Mutating an antibody against a MerR family regulator

The target is a MerR family DNA-binding transcriptional regulator from Cyanophyceae.

Target sequence: MLLQEKTKQIGTVASLSGVPIKTIRYYEELGLLKASGRTEGGFRLFESDVLSRLHFIKRSQSLGLSLLEIKEFLDVHDQGDLPCEHIKVKLYHVREITYD

Starting antibody Fv, with each chain numbered sequentially: VH: EVQLVESGGGLVQPGGSLRLSCAASGFDEGDYWDHWVRQAPGKGLEWVASIDTFDGVTYYADSVKGRFTISADTSKNTAYLQMNSLRAEDTAVYYCARPDDSIVDGEVLMAYWGQGTLVTVSS VL: DIQMTQSPSSLSASVGDRVTITCRASQSISDNLAWYQQKPGKAPKLLIYSASGLRSGVPSRFSGSRSGTDFTLTISSLQPEDFATYYCQQYYSTPRTFGQGTKVEIK

Predicted starting complex, target first:
Amino acid sequence: MLLQEKTKQIGTVASLSGVPIKTIRYYEELGLLKASGRTEGGFRLFESDVLSRLHFIKRSQSLGLSLLEIKEFLDVHDQGDLPCEHIKVKLYHVREITYD
Amino acid sequence: EVQLVESGGGLVQPGGSLRLSCAASGFDEGDYWDHWVRQAPGKGLEWVASIDTFDGVTYYADSVKGRFTISADTSKNTAYLQMNSLRAEDTAVYYCARPDDSIVDGEVLMAYWGQGTLVTVSS
Amino acid sequence: DIQMTQSPSSLSASVGDRVTITCRASQSISDNLAWYQQKPGKAPKLLIYSASGLRSGVPSRFSGSRSGTDFTLTISSLQPEDFATYYCQQYYSTPRTFGQGTKVEIK
């Protein structure tokens, strides 16, 4: 029986998520993800919720949101603000642009 | 094909300085770990320094701390090793190395190596 | 600092022999161990990563294994191109450290 790891290295995140390491690094650069620390050897560590976060990013892109819009949502969510109304407005605007 | 090419080695007197370069080509765009490893004539391998170019975090062997500085210019795909206060025991072939992104959990692994550049510290 | 004690320091062998080189870490390093091959005048070449992972393009006669802090590189049937010096290296922590090397020579 394997115990679920609390933190994961970038290579393991890529393998489990199906998102390439280069894309994960790009998301970090944009502020969509943040490494939680490093091992003694310098491996970047991510919290286990990074997989859910990557899933959200990929799902939101498939619904037509830009990475900038996704970052705005994640910034609001990370601060504990009320994202539902903010997200509804953005999803409504994305739908209008797509079908107009 | 990926390639790493070191340059900047030569003969220098004790107390002198040299700057080594590691030019990378054929790698995908993005940030990489860059490593320097040295090998004194007839001796084994010794790690010198590493940098993660993503955030510029650096690591040094105790034998070089305060004297050597690793850096990178990602726009030129080049890593550097500034070597100051050189000593006779710094005489070695200096290699640069990079990870291979296809290796799972190999983020800091020395998968690709350059040909090396010789540094000789002698009066 | 993690010391890597490699043995033997040299060995003589014939083509076709089974060769075993060992490396002991002074403390736990998980599977964060690599094996390198180096020929005279050349840079090291990565053979094995993560204790037992075979690098793409490396012949299947090379294998790595771990038992606790003891690591083994095995060459199942030595070939003429395998006469070289072999190094283990831990990448679990800094400073990153190498074993002192094992020179494999023709008998």

Every structure and every change in binding here is a prediction, not a measurement.

The first mutant pairs heavy F54->Q with heavy D105->Y, and computed binding goes up. In CDR-H2, F54 lies against the target's E28, E29 and R44, a charged patch for a nonpolar ring. Glutamine still touches E28 and adds a hydrogen bond to R44. In CDR-H3, D105 hydrogen-bonds to the target's T12, whereas tyrosine rests on G11 and T12 and hydrogen-bonds to S15. Either change could be responsible, and both go into the working design.

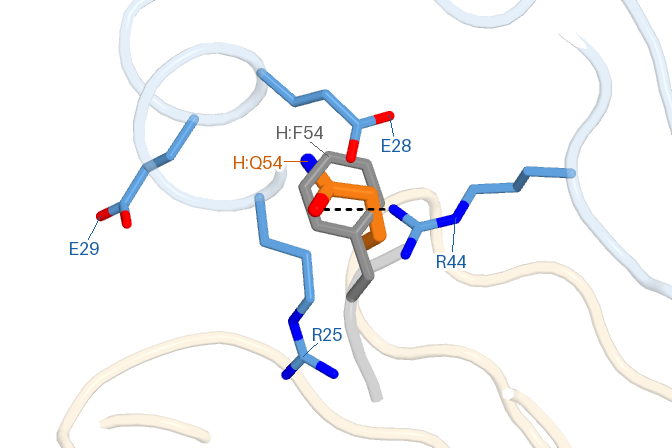
Heavy F54->Q beside target R25, E28, E29 and R44, with the old side chain gray, the new one orange and the target's residues blue. Only one of the repeated predictions is pictured each time, with dashes for its possible hydrogen bonds; some don't hold up in repeat predictions, and the text doesn't count them.

Heavy V57->Y with heavy D101->W lowers computed binding. In CDR-H2, tyrosine meets the target's R38 just as valine does. In CDR-H3, tryptophan extends position 101's contact from target K22 to I21 and R25 as well. However, heavy D31 loses its backbone hydrogen bond to R25, and heavy E107 its salt bridge to target R44. The added bulk may disturb these neighbours, and the pair is dropped.

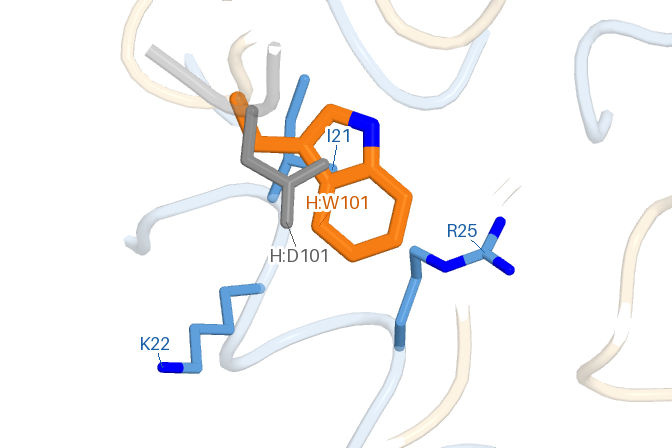
Heavy D101->W with target I21, K22 and R25.

With heavy I103->D and light R96->L, the antibody is far less likely to bind, by the model. I103, in CDR-H3, only grazes the target's I21, while R96, in CDR-L3, hydrogen-bonds to the backbone of target G41. Leucine's side chain cannot make that bond, which is one plausible cost. The mutant has no reliable placement on the target, so its new contacts are unknown.

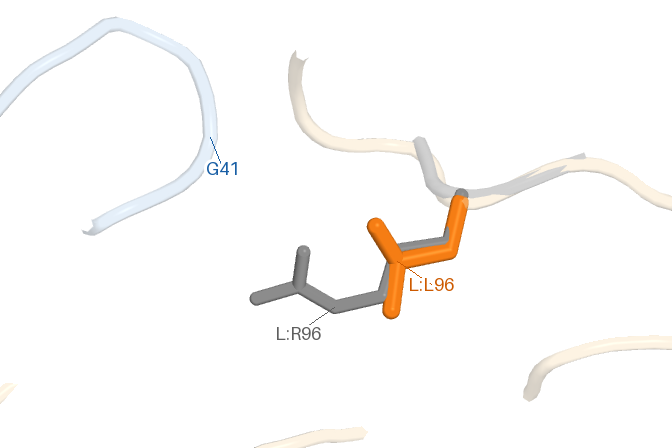
Light R96->L near target G41, with the mutant laid onto the working design's pose.

Next come heavy V57->W and heavy V108->D, and computed binding falls sharply. V57 normally rests on the target's R38, and V108, in CDR-H3, on its F43. Aspartate would put a charge against an aromatic ring, and tryptophan may be too large for its spot. Both are guesses, since the model settles on no convincing complex.

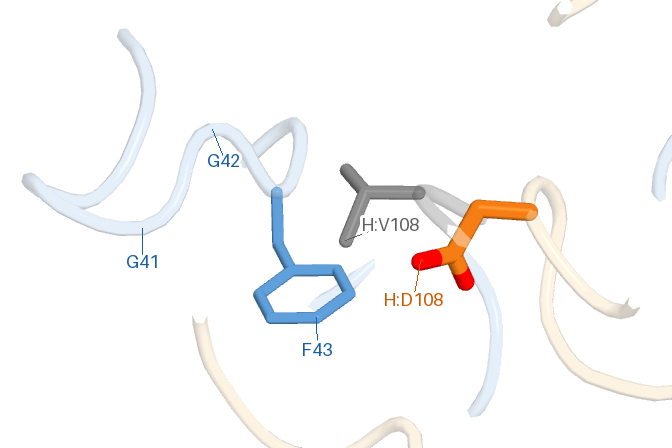
Heavy V108->D with target G41, G42 and F43.

Combining heavy D55->E with light S93->Y also brings a large drop in computed binding. D55, in CDR-H2, forms a salt bridge with the target's R38, and S93, in CDR-L3, sits against its E40. Glutamate keeps the charge but is longer, and tyrosine needs much more room than serine. Again the pose is too uncertain to show which matters.

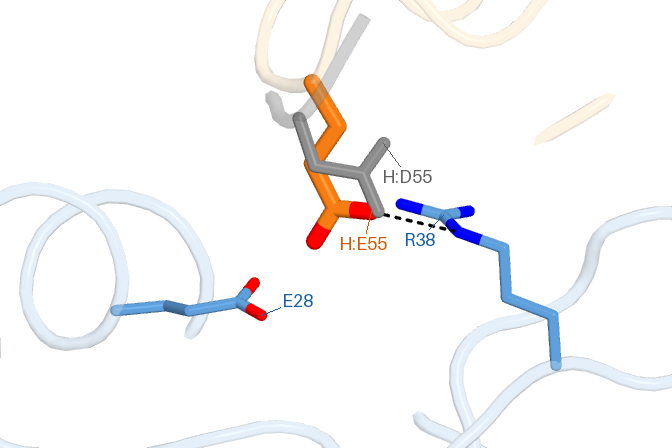
Heavy D55->E with target E28 and R38.

Heavy D52->E and heavy D55->E together make binding less likely, by the model. D52, also in CDR-H2, forms salt bridges with the target's R38 and R44, but glutamate keeps only the one to R38. E55 still pairs with R38, yet comes close to the like charge of target E28, and heavy V57 loses touch with R38. The shorter aspartates seem to place their charges better, so they stay.

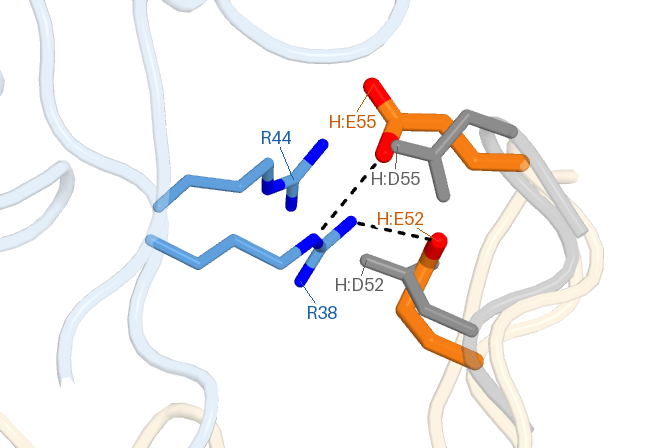
Heavy D52->E and D55->E with target R38 and R44.

For heavy Y105->R plus light N32->H, computed binding goes down a long way. Arginine keeps tyrosine's contact with the target's G11 but gives up T12 and the hydrogen bond to S15. In CDR-L1, histidine settles against target F43, which asparagine hardly reaches. Heavy Q54 gains a bond to the target's R25 backbone, and the salt bridge to R44 passes from heavy E107 to heavy D55. Losing the ring's fit on the helix is a plausible cause, though the histidine may contribute.

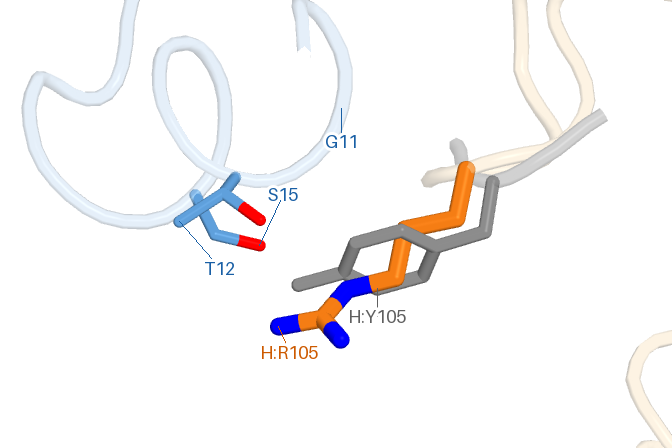
Heavy Y105->R with target G11, T12 and S15.

Light Y91->F, on its own, sends computed binding down. This CDR-L3 position lies against the target's F43 with either ring, and only a hydroxyl is removed. Elsewhere, heavy Q54 trades its contact with target E28 for a bond to the R25 backbone. The contacts offer no clear explanation, but the tyrosine is kept.

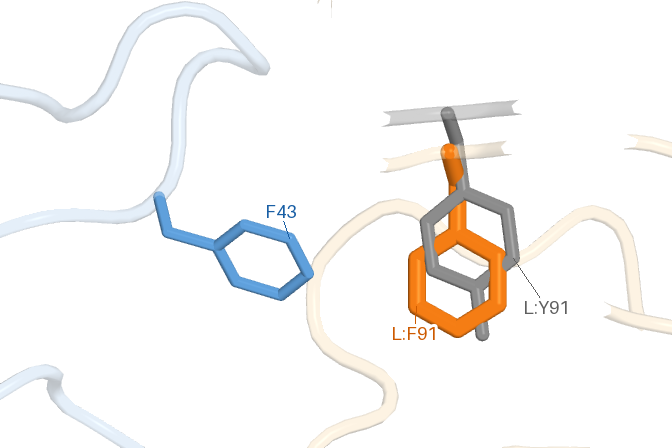
Light Y91->F with target F43.

Heavy D31->T raises computed binding. In CDR-H1, D31 hydrogen-bonds through its backbone to the target's R25, but its negative charge sits close to target E29. Threonine also hydrogen-bonds to R25, and it rests against E29 without a charge. Relief from repulsion is the likely reason, and with only one mutation the credit is clear. T31 joins the working design.

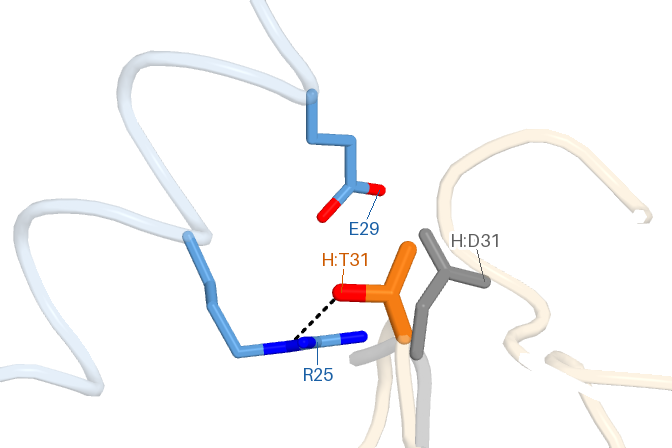
Heavy D31->T with target R25 and E29.

A mutant carrying heavy D52->F and heavy Y59->R is much less likely to bind, by the model. In the working design, D52 now forms salt bridges with the target's R25, R38 and R44. Phenylalanine touches R38 and R44 but cannot balance their charge. Position 59, in CDR-H2, stays at the fringe with either residue. Heavy E107 also loses a salt bridge to R25, and new contacts from heavy W33 and V108 to target G42 do not compensate.

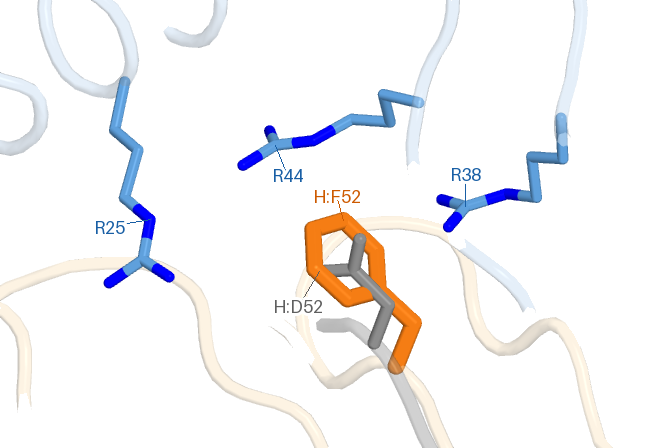
Heavy D52->F with target R25, R38 and R44.

Heavy D52->T alone cuts computed binding steeply. Threonine still touches the target's R38, but the salt bridges from this position vanish. The neighbours rearrange: heavy Q54 hydrogen-bonds to target E28 and R38, heavy E107 switches from R25 to R38, and heavy V57 loses R38. This isolates position 52. Taken with the glutamate and phenylalanine mutants, it suggests that the arginine cluster needs a negative charge at aspartate's reach.

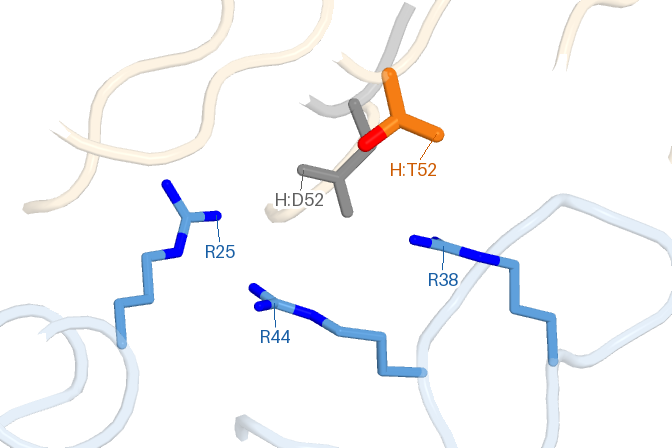
Heavy D52->T with target R25, R38 and R44.

After heavy Y32->S, computed binding is about the same. This CDR-H1 residue only brushes the target's R25, whether it is tyrosine or serine, so the ring appears to add little. The working design keeps Y32.

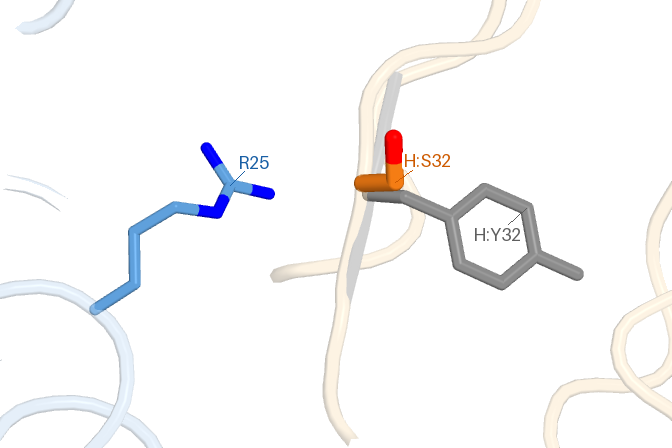
Heavy Y32->S with target R25.

Light T94->N leaves the antibody less likely to bind, by the model. This CDR-L3 position makes a backbone-to-backbone hydrogen bond with the target's E40, which asparagine preserves, and heavy Q54 even gains contact with target R44. The contacts do not account for the decline, and the mutation is set aside.

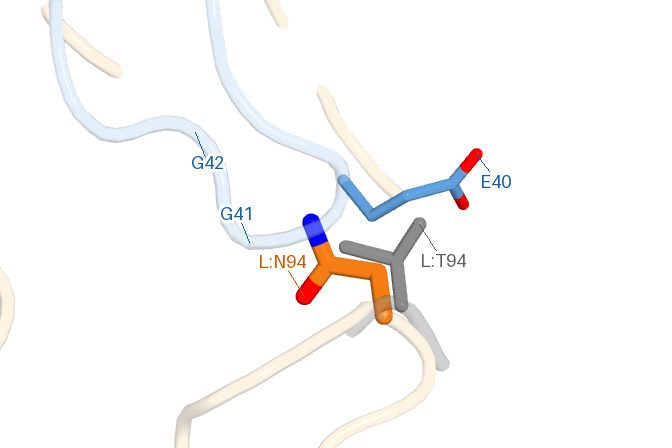
Light T94->N with target E40, G41 and G42.

With heavy W33->Y and heavy D101->Y, computed binding goes up. In CDR-H1, W33 simply lies on the target's G42. Tyrosine keeps that contact and adds hydrogen bonds to R38 and the G42 backbone. D101 by now touches target I21, and tyrosine covers both I21 and R25. Heavy V108 also reaches G42 and light T94 adds a bond to the target's E40 backbone, while heavy Q54 leaves E28. The new hydrogen bonds are an appealing explanation, but neither tyrosine is tested alone. Both are carried forward.

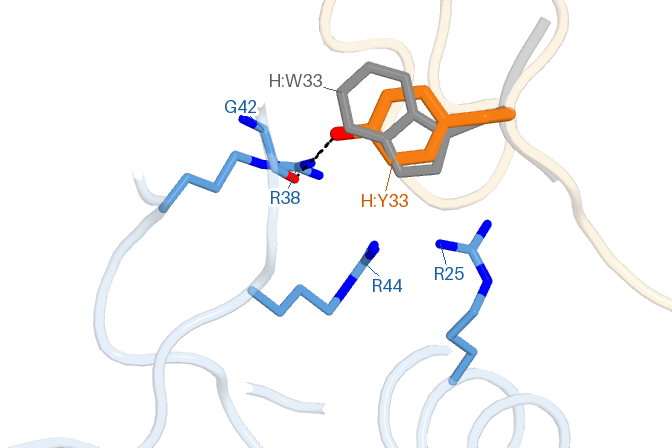
Heavy W33->Y with target R25, R38, G42 and R44.

Heavy Y32->S together with light T94->V leaves computed binding essentially level. Serine again scarcely meets the target's R25. Valine keeps the backbone-to-backbone bond to target E40, loses threonine's additional bond and touches G41 instead, while heavy E29 picks up contact with target K22. Since valine seems tolerated and asparagine fares worse, threonine's branched shape may matter more than its hydroxyl. The working design is unchanged.

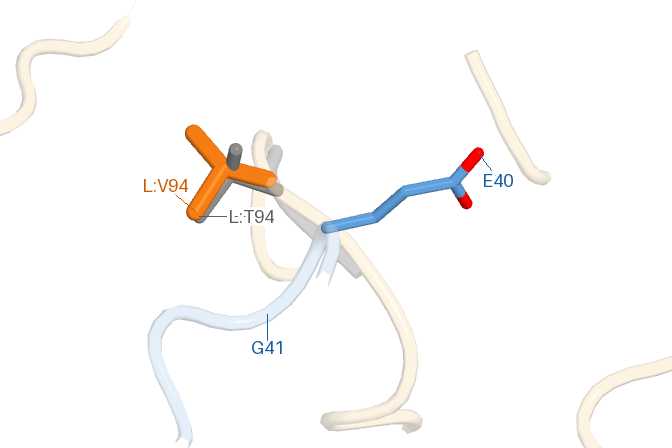
Light T94->V with target E40 and G41.

The best design carries heavy D31->T, W33->Y, F54->Q, D101->Y and D105->Y with the original light chain. The model is confident in its interface and rates it far more likely to bind than the starting antibody.

Final sequence: VH: EVQLVESGGGLVQPGGSLRLSCAASGFDEGTYYDHWVRQAPGKGLEWVASIDTQDGVTYYADSVKGRFTISADTSKNTAYLQMNSLRAEDTAVYYCARPDYSIVYGEVLMAYWGQGTLVTVSS VL: DIQMTQSPSSLSASVGDRVTITCRASQSISDNLAWYQQKPGKAPKLLIYSASGLRSGVPSRFSGSRSGTDFTLTISSLQPEDFATYYCQQYYSTPRTFGQGTKVEIK

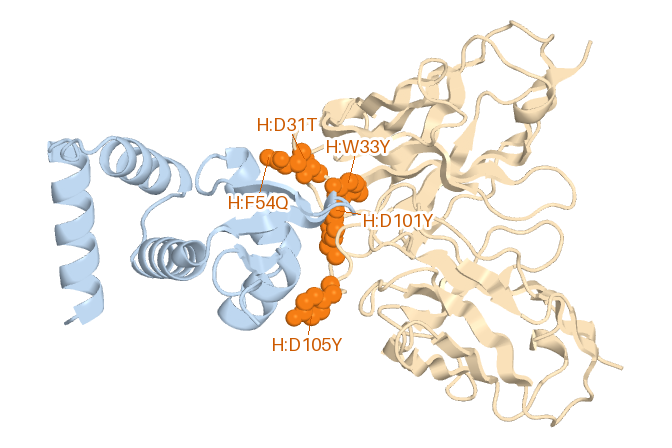
The final complex, with the target pale blue, the antibody pale orange and the side chains that differ from the start as orange spheres.

Against this target, the predictions favor short acidic side chains facing the arginine cluster of R25, R38 and R44. Heavy D52 is the best-supported requirement, accompanied by heavy D55 and E107. Near the target's E28 and E29, they favor neutral polar residues such as heavy T31 and Q54. Tyrosines appear to suit heavy 33, where the hydroxyl can hydrogen-bond near target R38 and G42, and heavy 101 and 105, where rings lie on the helices around I21 and T12, though each arrives as half of a pair.

The target's F43 is covered by heavy V108 and light Y91, and its E40–G41 loop is held by the backbone of light Y92 and T94 and by light R96. The predictions favor keeping these, with a small branched residue at light 94, while heavy 32 is permissive. They argue against removing the charge at heavy 52, leaving an acid beside target E29, or using phenylalanine at light 91 or asparagine at light 94. More tentatively, since the evidence comes from paired mutations, they disfavor longer acids in CDR-H2, bulky rings at heavy 57, and charged residues at heavy 105 or 108.